User: The target is a HicB-like antitoxin domain-containing protein from Fructobacillus: MDKEIEFVMSYPVVIHQEDDMFWASVPDVPSAFTTGATVEEILVKIKEAIELALSTTLVVPEPTKFSGVDAEDGFVQMVTVSLIDYLRASSKTIRKNVTVPSYLSELAKKNGDNVSEILTKALEKRYGIG

The starting binder is a nanobody, numbered sequentially: QVQLQESGGGLVQAGDSLRLSCTTSGSTFSENIMGWFRQAPGEEREFGASINKFGGTYYADSVKGRFTISRDNAKNTVYLQMNSLKAEDTAVYYCAAAKDGVAALEEFYDYWGQGTQVTVSS

Backbone model:
Amino acid sequence: MDKEIEFVMSYPVVIHQEDDMFWASVPDVPSAFTTGATVEEILVKIKEAIELALSTTLVVPEPTKFSGVDAEDGFVQMVTVSLIDYLRASSKTIRKNVTVPSYLSELAKKNGDNVSEILTKALEKRYGIG
Amino acid sequence: QVQLQESGGGLVQAGDSLRLSCTTSGSTFSENIMGWFRQAPGEEREFGASINKFGGTYYADSVKGRFTISRDNAKNTVYLQMNSLKAEDTAVYYCAAAKDGVAALEEFYDYWGQGTQVTVSS
């Protein structure tokens, strides 16, 4: 039975305009914020801020439904983030010590297998990544 | 150049309240998120609270419910009201300013104050 972790989420972003500037906040990710001269600019920057904030905690909060967001004098834009894309771009390879049955180790050697690549693919499959 | 100056630190008893102030010089206050960080002896600096230009706030779990951040844009000042102080709140408290990013991550803060010492005795 495969388990799948959702790393792609859509969060409501509240956007306000003040004078010549826009600013954005995220009810479900209150640490993420941005300002900018255009809505297009802040949507790009807020997506990155959400992804960074989530990658720091590895806690993916349930998005507030669009209807549950009080935008007051602003408006709401749904922003889709991919924590996986962010993690892949920012993650570094580490060494892991593992124990495997000797016959599997010998088979991998005999066939010239890249055990690290095999392990990576298995972990990705385990979590429904790619 | 932008300078941040903290004030209001001192020695207090556990259970007491204390109010910190941070005044900015220059024009960046009204366009920035303002934040308070703290560093206990031998520890890494940690996020405490932040407030955006419109009054939206964000708090670390360790201080939520006890600390209140506020700002007075006319005076270019941010405040940290600290209630129900505990010995573990003993730290140097830093005011900082950021334009974009993630409020809890110090790497996004471009300007920092010198810090003010808060000591809570039991």
């Amino acid at each position: 039975m495969d388990k799948e972790i959702e790393f792609v989420m859509s969060y409501p972003v509240v956007i306000h305009q003040e004078d010549d500037m826009f600013w954005a906040s995220v009810p479900d990710v209150p640490s993420a914020f941005t300002t900018g001269a255009t809505v297009e600019e802040i949507l790009v920057k807020i997506k990155e801020a959400i992804e960074l904030a989530l990658s720091t905690t590895l806690v993916v909060p349930e998005p507030t439904k669009f209807s549950g967001v009080d935008a007051e004098d602003g408006f709401v834009q749904m922003v889709t983030v991919s924590l996986i894309d962010y993690l892949r771009a920012s993650s570094k390879t580490i060494r892991k010590n593992v124990t495997v049955p000797s016959y599997l180790s010998e088979l991998a050697k005999k066939n010239g297998d890249n055990v690290s690549e095999i392990l990576t693919k298995a972990l990705e499959k385990r979590y429904g990544i790619g | 150049q932008v300078q941040l100056q903290e004030s209001g630190g001192g020695l207090v008893q556990a259970g007491d309240s204390l109010r910190l102030s941070c005044t900015t010089s220059g024009s960046t206050f009204s366009e920035n998120i303002m934040g308070w960080f703290r560093q206990a002896p031998g520890e890494e600096r940690e996020f405490g609270a932040s407030i955006n230009k419109f009054g939206g706030t964000y708090y670390a779990d360790s201080v939520k419910g006890r600390f209140t951040i506020s700002r007075d844009n006319a005076k270019n000042t941010v405040y940290l009201q600290m209630n129900s102080l505990k010995a573990e709140d003993t730290a140097v408290y830093y005011c900082a300013a950021a334009k974009d990013g993630v409020a809890a991550l110090e790497e996004f803060y471009d300007y920092w104050g010198q810090g003010t010492q808060v000591t809570v005795s039991s």

Where does it sit?

Advisor: Its CDR loops cover the target's loop from Pro30 to Phe33, strand residues including Trp23, Thr34 and Thr35, and a helical face from Lys45 to Thr56. Every structure and outcome here is computed, not measured. Each trial is compared with the parent, the best design so far.

User: What does G101D do, in CDR3?

Advisor: The nanobody's Gly101 forms a backbone-to-backbone hydrogen bond with the target's Phe33. Predicted binding is much weaker, with no reliable pose. Such close pairing probably leaves little room for a side chain.

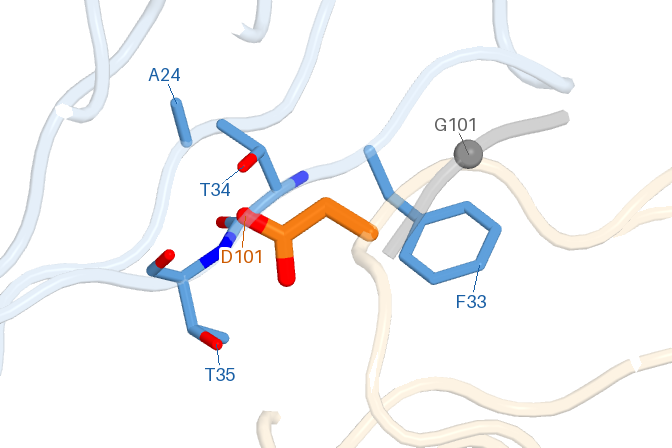
G101D overlaid on the parent's pose near Phe33, Thr34 and Thr35, with the old residue gray, the new one orange and target residues blue. Only one of the repeated predictions is pictured each time, with dashes for its possible hydrogen bonds; only those that persist from model to model count as bonds in the text.

User: And G101A?

Advisor: Replacing that same Phe33-bonded glycine is expected to hurt, though less severely. The pose is again uncertain, suggesting that even a methyl group is too much.

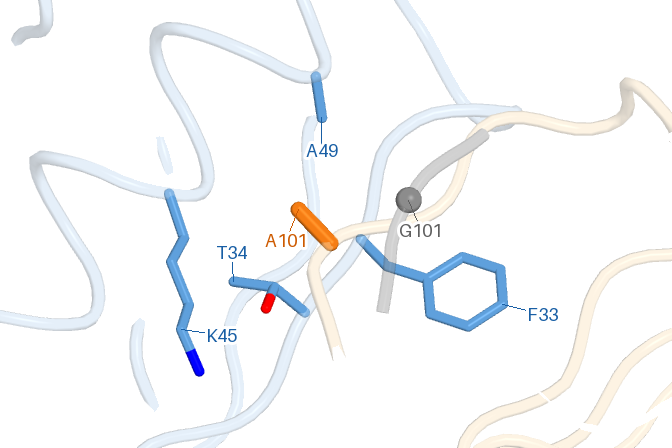
G101A with the target's Phe33, Thr34, Lys45 and Ala49.

User: What about Y58W+D100F?

Advisor: Tyr58 in CDR2 rests against the target's Pro30 and Ser31. Asp100 in CDR3 hydrogen-bonds to Thr34 and Thr35 and forms a salt bridge with Lys45. The pair gives a predicted loss and no dependable pose. Phenylalanine cannot make aspartate's polar side-chain bonds, though tryptophan may share the blame.

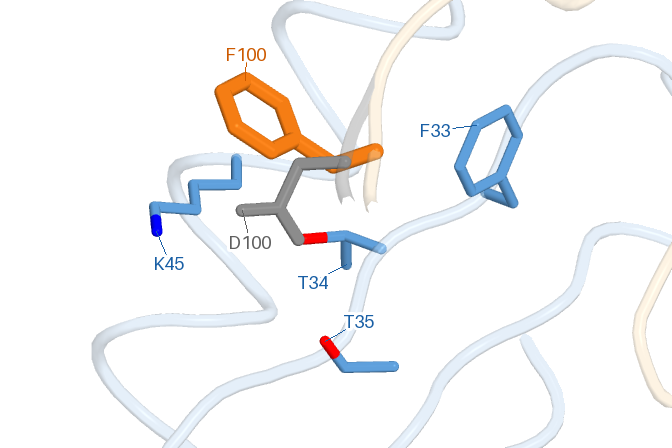
D100F with the target's Thr34, Thr35 and Lys45.

User: How does I33L+Y58R fare?

Advisor: Ile33 in CDR1 contacts the target's Phe33, and Tyr58 covers Pro30 and Ser31. Predicted binding is far weaker, and the placement is unresolved. Either altered branching at 33 or positive charge at 58 could be responsible.

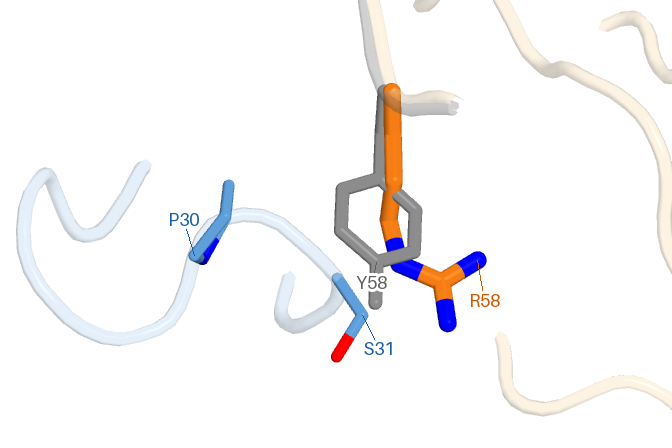
Y58R overlaid on the parent's pose beside Pro30 and Ser31.

User: What happens with N52H+K53R, in CDR2?

Advisor: Asn52 grazes the target's Trp23, while Lys53 has no consistent partner. Predicted binding is stronger, and this becomes the parent. His52 brushes Ala24, Ser25 and Phe33; Arg53 forms a salt bridge with Glu18 and lies against Trp23. Arginine's flat, charged tip suits both partners, but neither replacement can take sole credit.

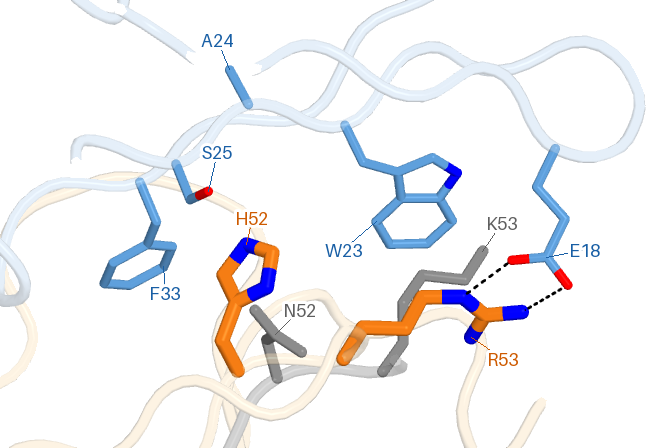
N52H+K53R with the target's Glu18, Trp23, Ala24, Ser25 and Phe33.

User: And K99Y, in CDR3?

Advisor: Lys99 only skims the target's Phe33, Thr34 and Thr35. Predicted binding is essentially unchanged, so the parent stays. Tyrosine settles against Thr35, apparently adding little.

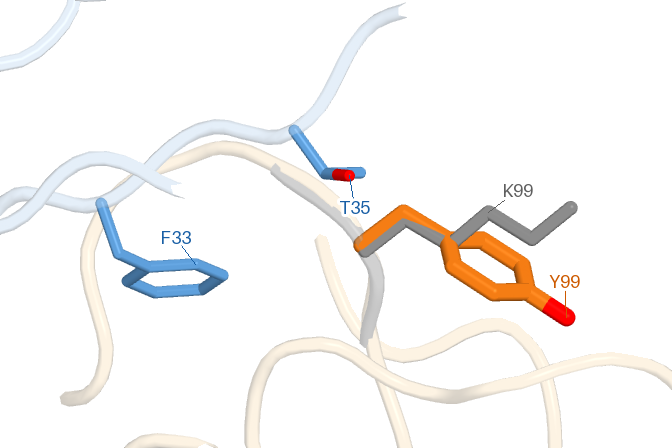
K99Y beside the target's Phe33 and Thr35.

User: What does R53P+K99N do?

Advisor: Arg53 engages Glu18 and Trp23, while Lys99 remains marginal. The result is a large predicted loss. Pro53 retains Trp23 but loses the salt bridge, and Asn99 makes only faint contact. Elsewhere, the nanobody's Ala98 leaves the target's Phe33. Proline may also distort CDR2, though its effect is not isolated.

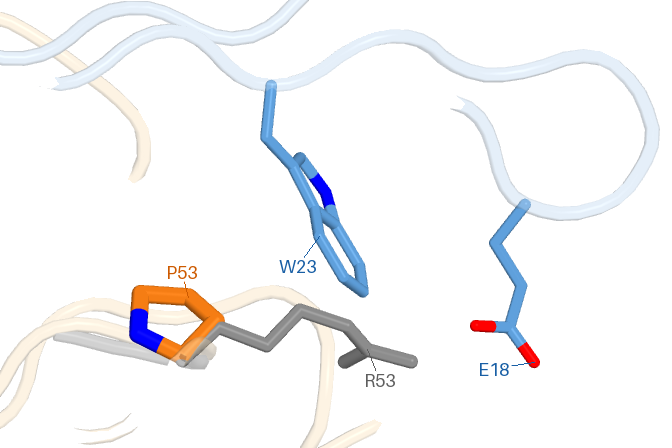
R53P with the target's Glu18 and Trp23.

User: What about F108L, in CDR3?

Advisor: Phe108 leans on the target's helical Leu52. The replacement is expected to help and is carried forward. Leu108 has only glancing contact there, but the nanobody's Phe54 and Asp100 gain contact with Phe33. Meanwhile, Arg53 releases Glu18 and Trp23, and Phe54 leaves His16. The smaller side chain perhaps lets the loops settle differently.

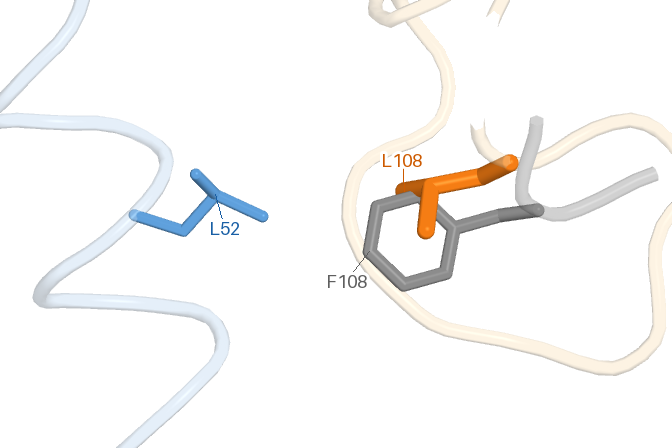
F108L beside the target's Leu52.

User: How does H52N+Y58D fare?

Advisor: His52 now nestles against the target's Trp23 and Phe33, and Tyr58 still meets Pro30 and Ser31. Predicted binding is much weaker, without a trustworthy pose. This trial alone cannot apportion the loss.

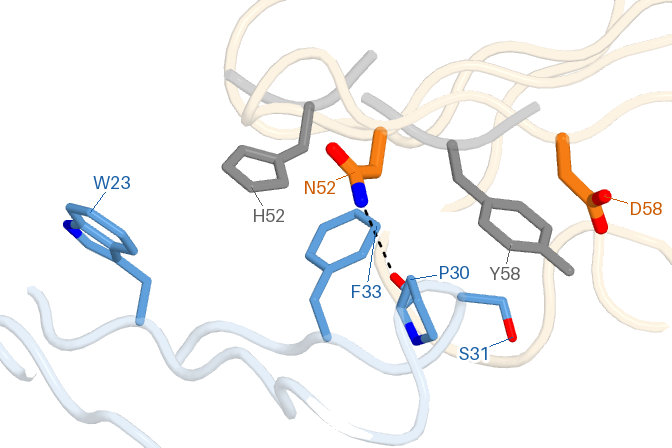
H52N+Y58D with the target's Trp23, Pro30, Ser31 and Phe33.

User: And H52N by itself?

Advisor: Exchanging just the histidine beside Trp23 and Phe33 gives a large predicted loss and no settled pose, enough to account for the previous trial. Its ring probably fits these aromatic neighbors better. The starting design accommodates asparagine, so this dependence may reflect the replacements made since.

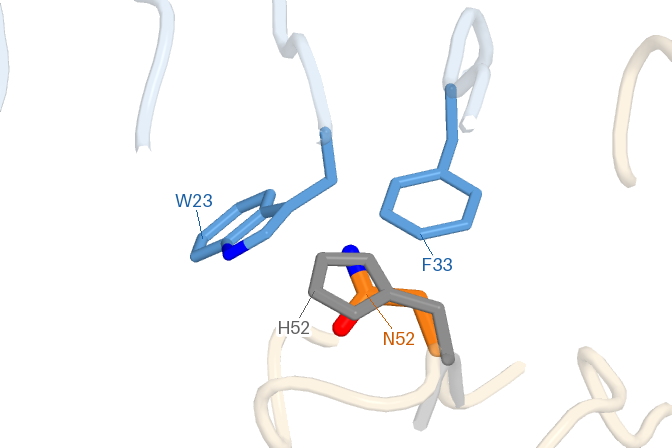
H52N overlaid on the parent's pose beside Trp23 and Phe33.

User: What happens with N32H+Y58I?

Advisor: Asn32 in CDR1 touches the target's Phe33, and Tyr58 borders Pro30 and Ser31. Together the replacements are expected to hurt badly. No convincing pose emerges, so the contacts cannot explain why.

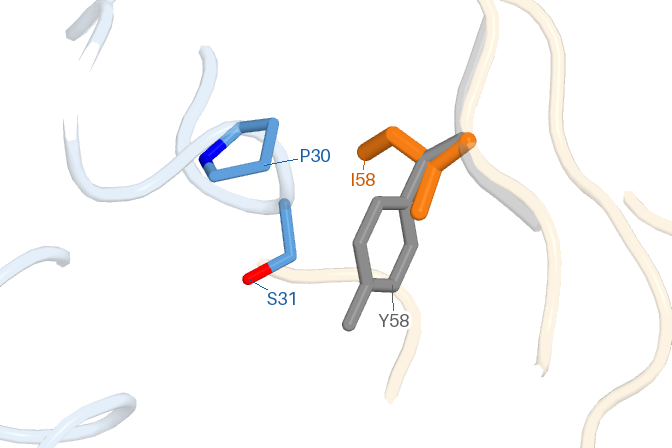
Y58I overlaid on the parent's pose beside Pro30 and Ser31.

User: What about A103I+L105V, in CDR3?

Advisor: Ala103 shares a backbone hydrogen bond with the target's Ser31, and Leu105 spans Leu52 and Thr56. Predicted binding is far weaker. Ile103 keeps the bond and presses against Ser31 and Phe33, while Val105 reaches only Leu52, and Asp100 loses Phe33. Crowding at 103, shorter reach at 105, or both may be the cause.

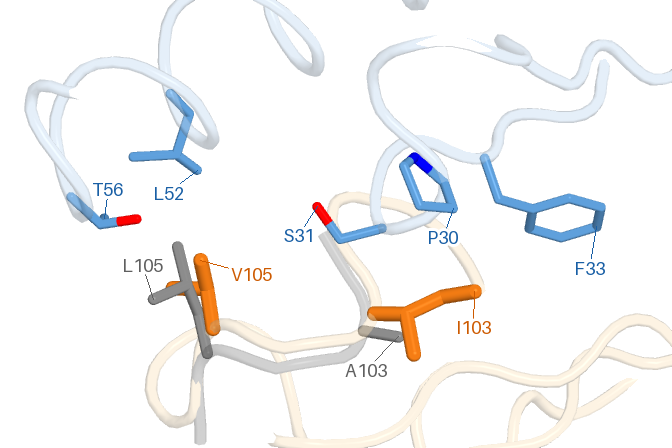
A103I+L105V with the target's Ser31, Phe33, Leu52 and Thr56.

User: And Y58D+A98M?

Advisor: Tyr58 lies along Pro30 and Ser31, while Ala98 in CDR3 now lacks a steady target partner. This is a predicted gain and the new parent. Asp58 keeps tyrosine's partners, Met98 makes no lasting target contact, and Arg53 now meets Phe33. Position 58 evidently need not be aromatic here, but the contacts do not reveal which replacement helps.

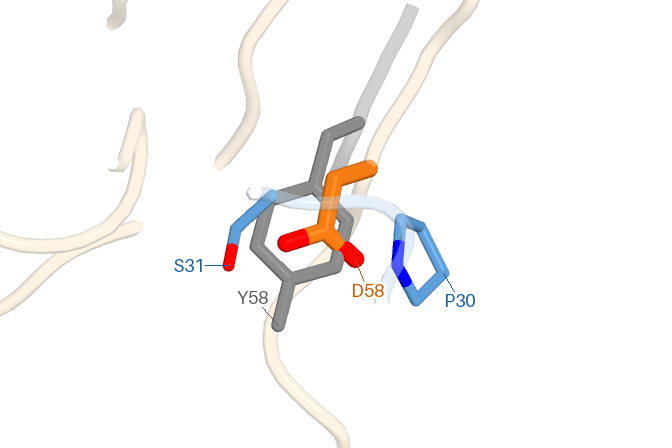
Y58D beside the target's Pro30 and Ser31.

User: What does F54A+G101V do?

Advisor: Phe54 in CDR2 contacts the target's Glu18, Trp23 and Phe33, and Gly101 pairs with Phe33's backbone. The predicted loss is large, and the pose is uncertain. Valine likely crowds position 101, as the earlier replacements suggest, so the cost of removing the ring is unknown.

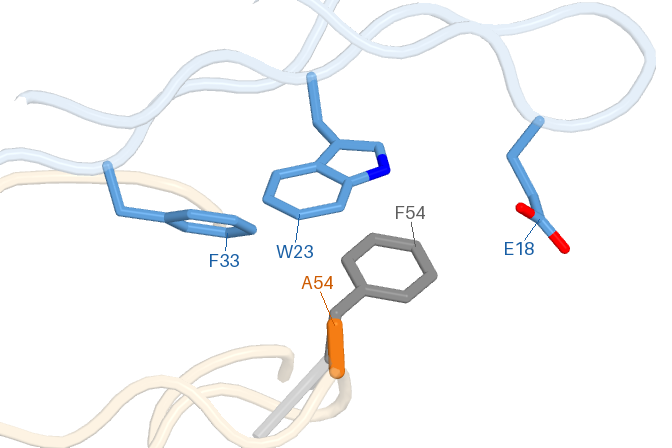
F54A overlaid on the parent's pose near Glu18, Trp23 and Phe33.

User: How does A103P fare?

Advisor: Ala103 sits against Ser31, bonded backbone to backbone. Predicted binding is much weaker, with no reliable placement. Proline lacks an amide hydrogen and restricts the backbone, either of which could break that pairing.

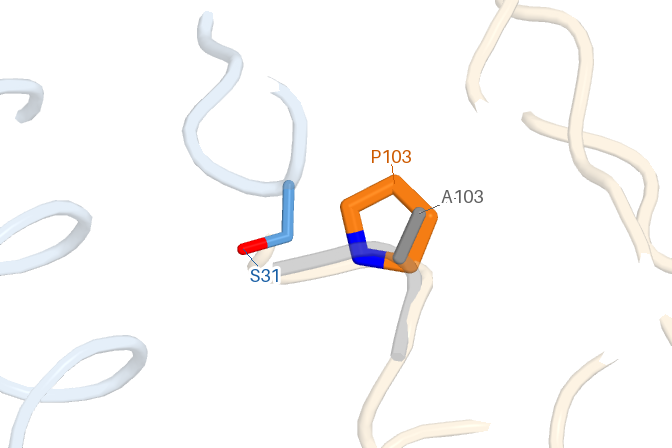
A103P beside the target's Ser31.

User: What about D100G+A104V?

Advisor: Asp100 touches Phe33 and Thr34, hydrogen-bonds to Thr35 and pairs with Lys45; Ala104 in CDR3 just brushes Ser31. The combination is expected to hurt. Gly100 only grazes Phe33 and Thr34, while Val104 rests on Ser31. Arg53 regains Glu18 and Trp23, but His52 trades Trp23 for Ser25. Losing aspartate's polar bonds is the likeliest cause.

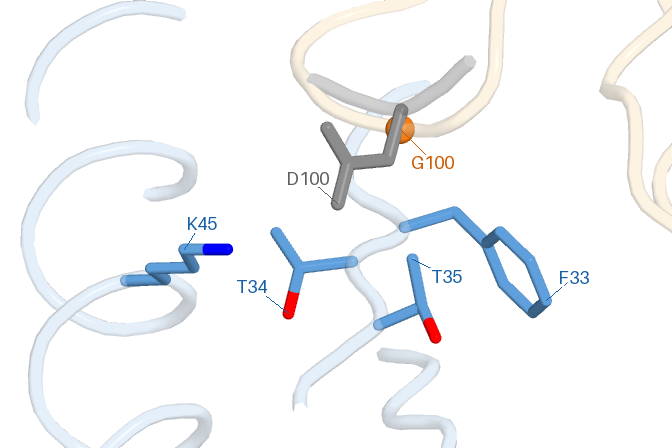
D100G with the target's Phe33, Thr34, Thr35 and Lys45.

User: And T57E+G101P?

Advisor: Thr57 in CDR2 lightly contacts the target's Pro30, and Gly101 bonds to Phe33's backbone. Predicted binding is far weaker, with no dependable pose. Proline probably disrupts that close pairing, while glutamate's contribution is unknown.

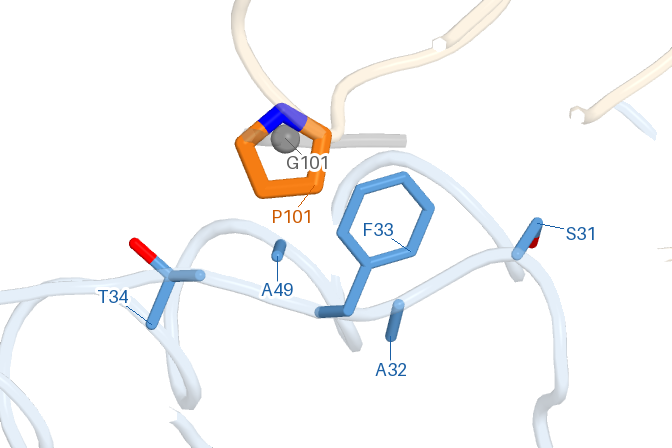
G101P with the target's Ala32, Phe33, Thr34 and Ala49.

User: Which design is best overall?

Advisor: The one carrying N52H+K53R+Y58D+A98M+F108L. Its predicted binding is much stronger than the starting design's, and its modelled interface is moderately confident.

Its sequence is: QVQLQESGGGLVQAGDSLRLSCTTSGSTFSENIMGWFRQAPGEEREFGASIHRFGGTDYADSVKGRFTISRDNAKNTVYLQMNSLKAEDTAVYYCAAMKDGVAALEELYDYWGQGTQVTVSS

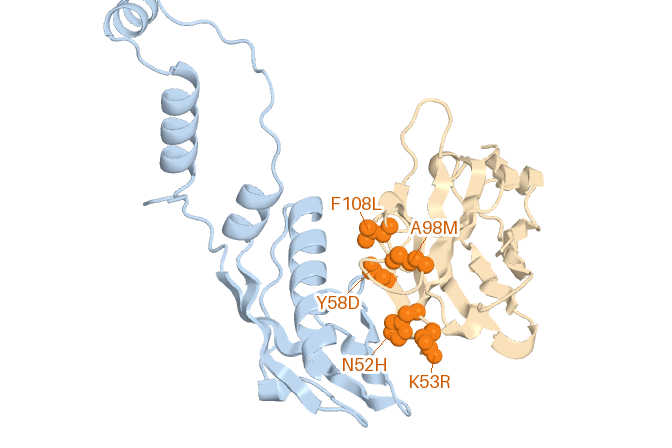
The final complex, with the target pale blue, the binder pale orange and side chains that differ from the start as orange spheres.

User: What does this target want from a binder?

Advisor: The predictions favor a CDR3 whose backbone pairs with the target's Phe33 and Ser31, using glycine at 101 and a small residue such as alanine at 103. They also favor aspartate at 100, facing Thr35 and Lys45. Hydrophobic Val102 and Leu105 cover the helix around Leu52, and leucine is preferred to phenylalanine at 108.

The target's aromatic Trp23 and Phe33 appear to suit rings, with His52 better supported than Phe54. Ile33 and Arg53 also meet Phe33, and the Glu18 salt bridge seems dispensable. Asp58 and Met98 are favored as a pair.

The predictions argue against side chains at 101, proline at 103, asparagine at 52 in the later designs and, less certainly, removing the acid at 100. Added contact alone does not ensure a predicted gain.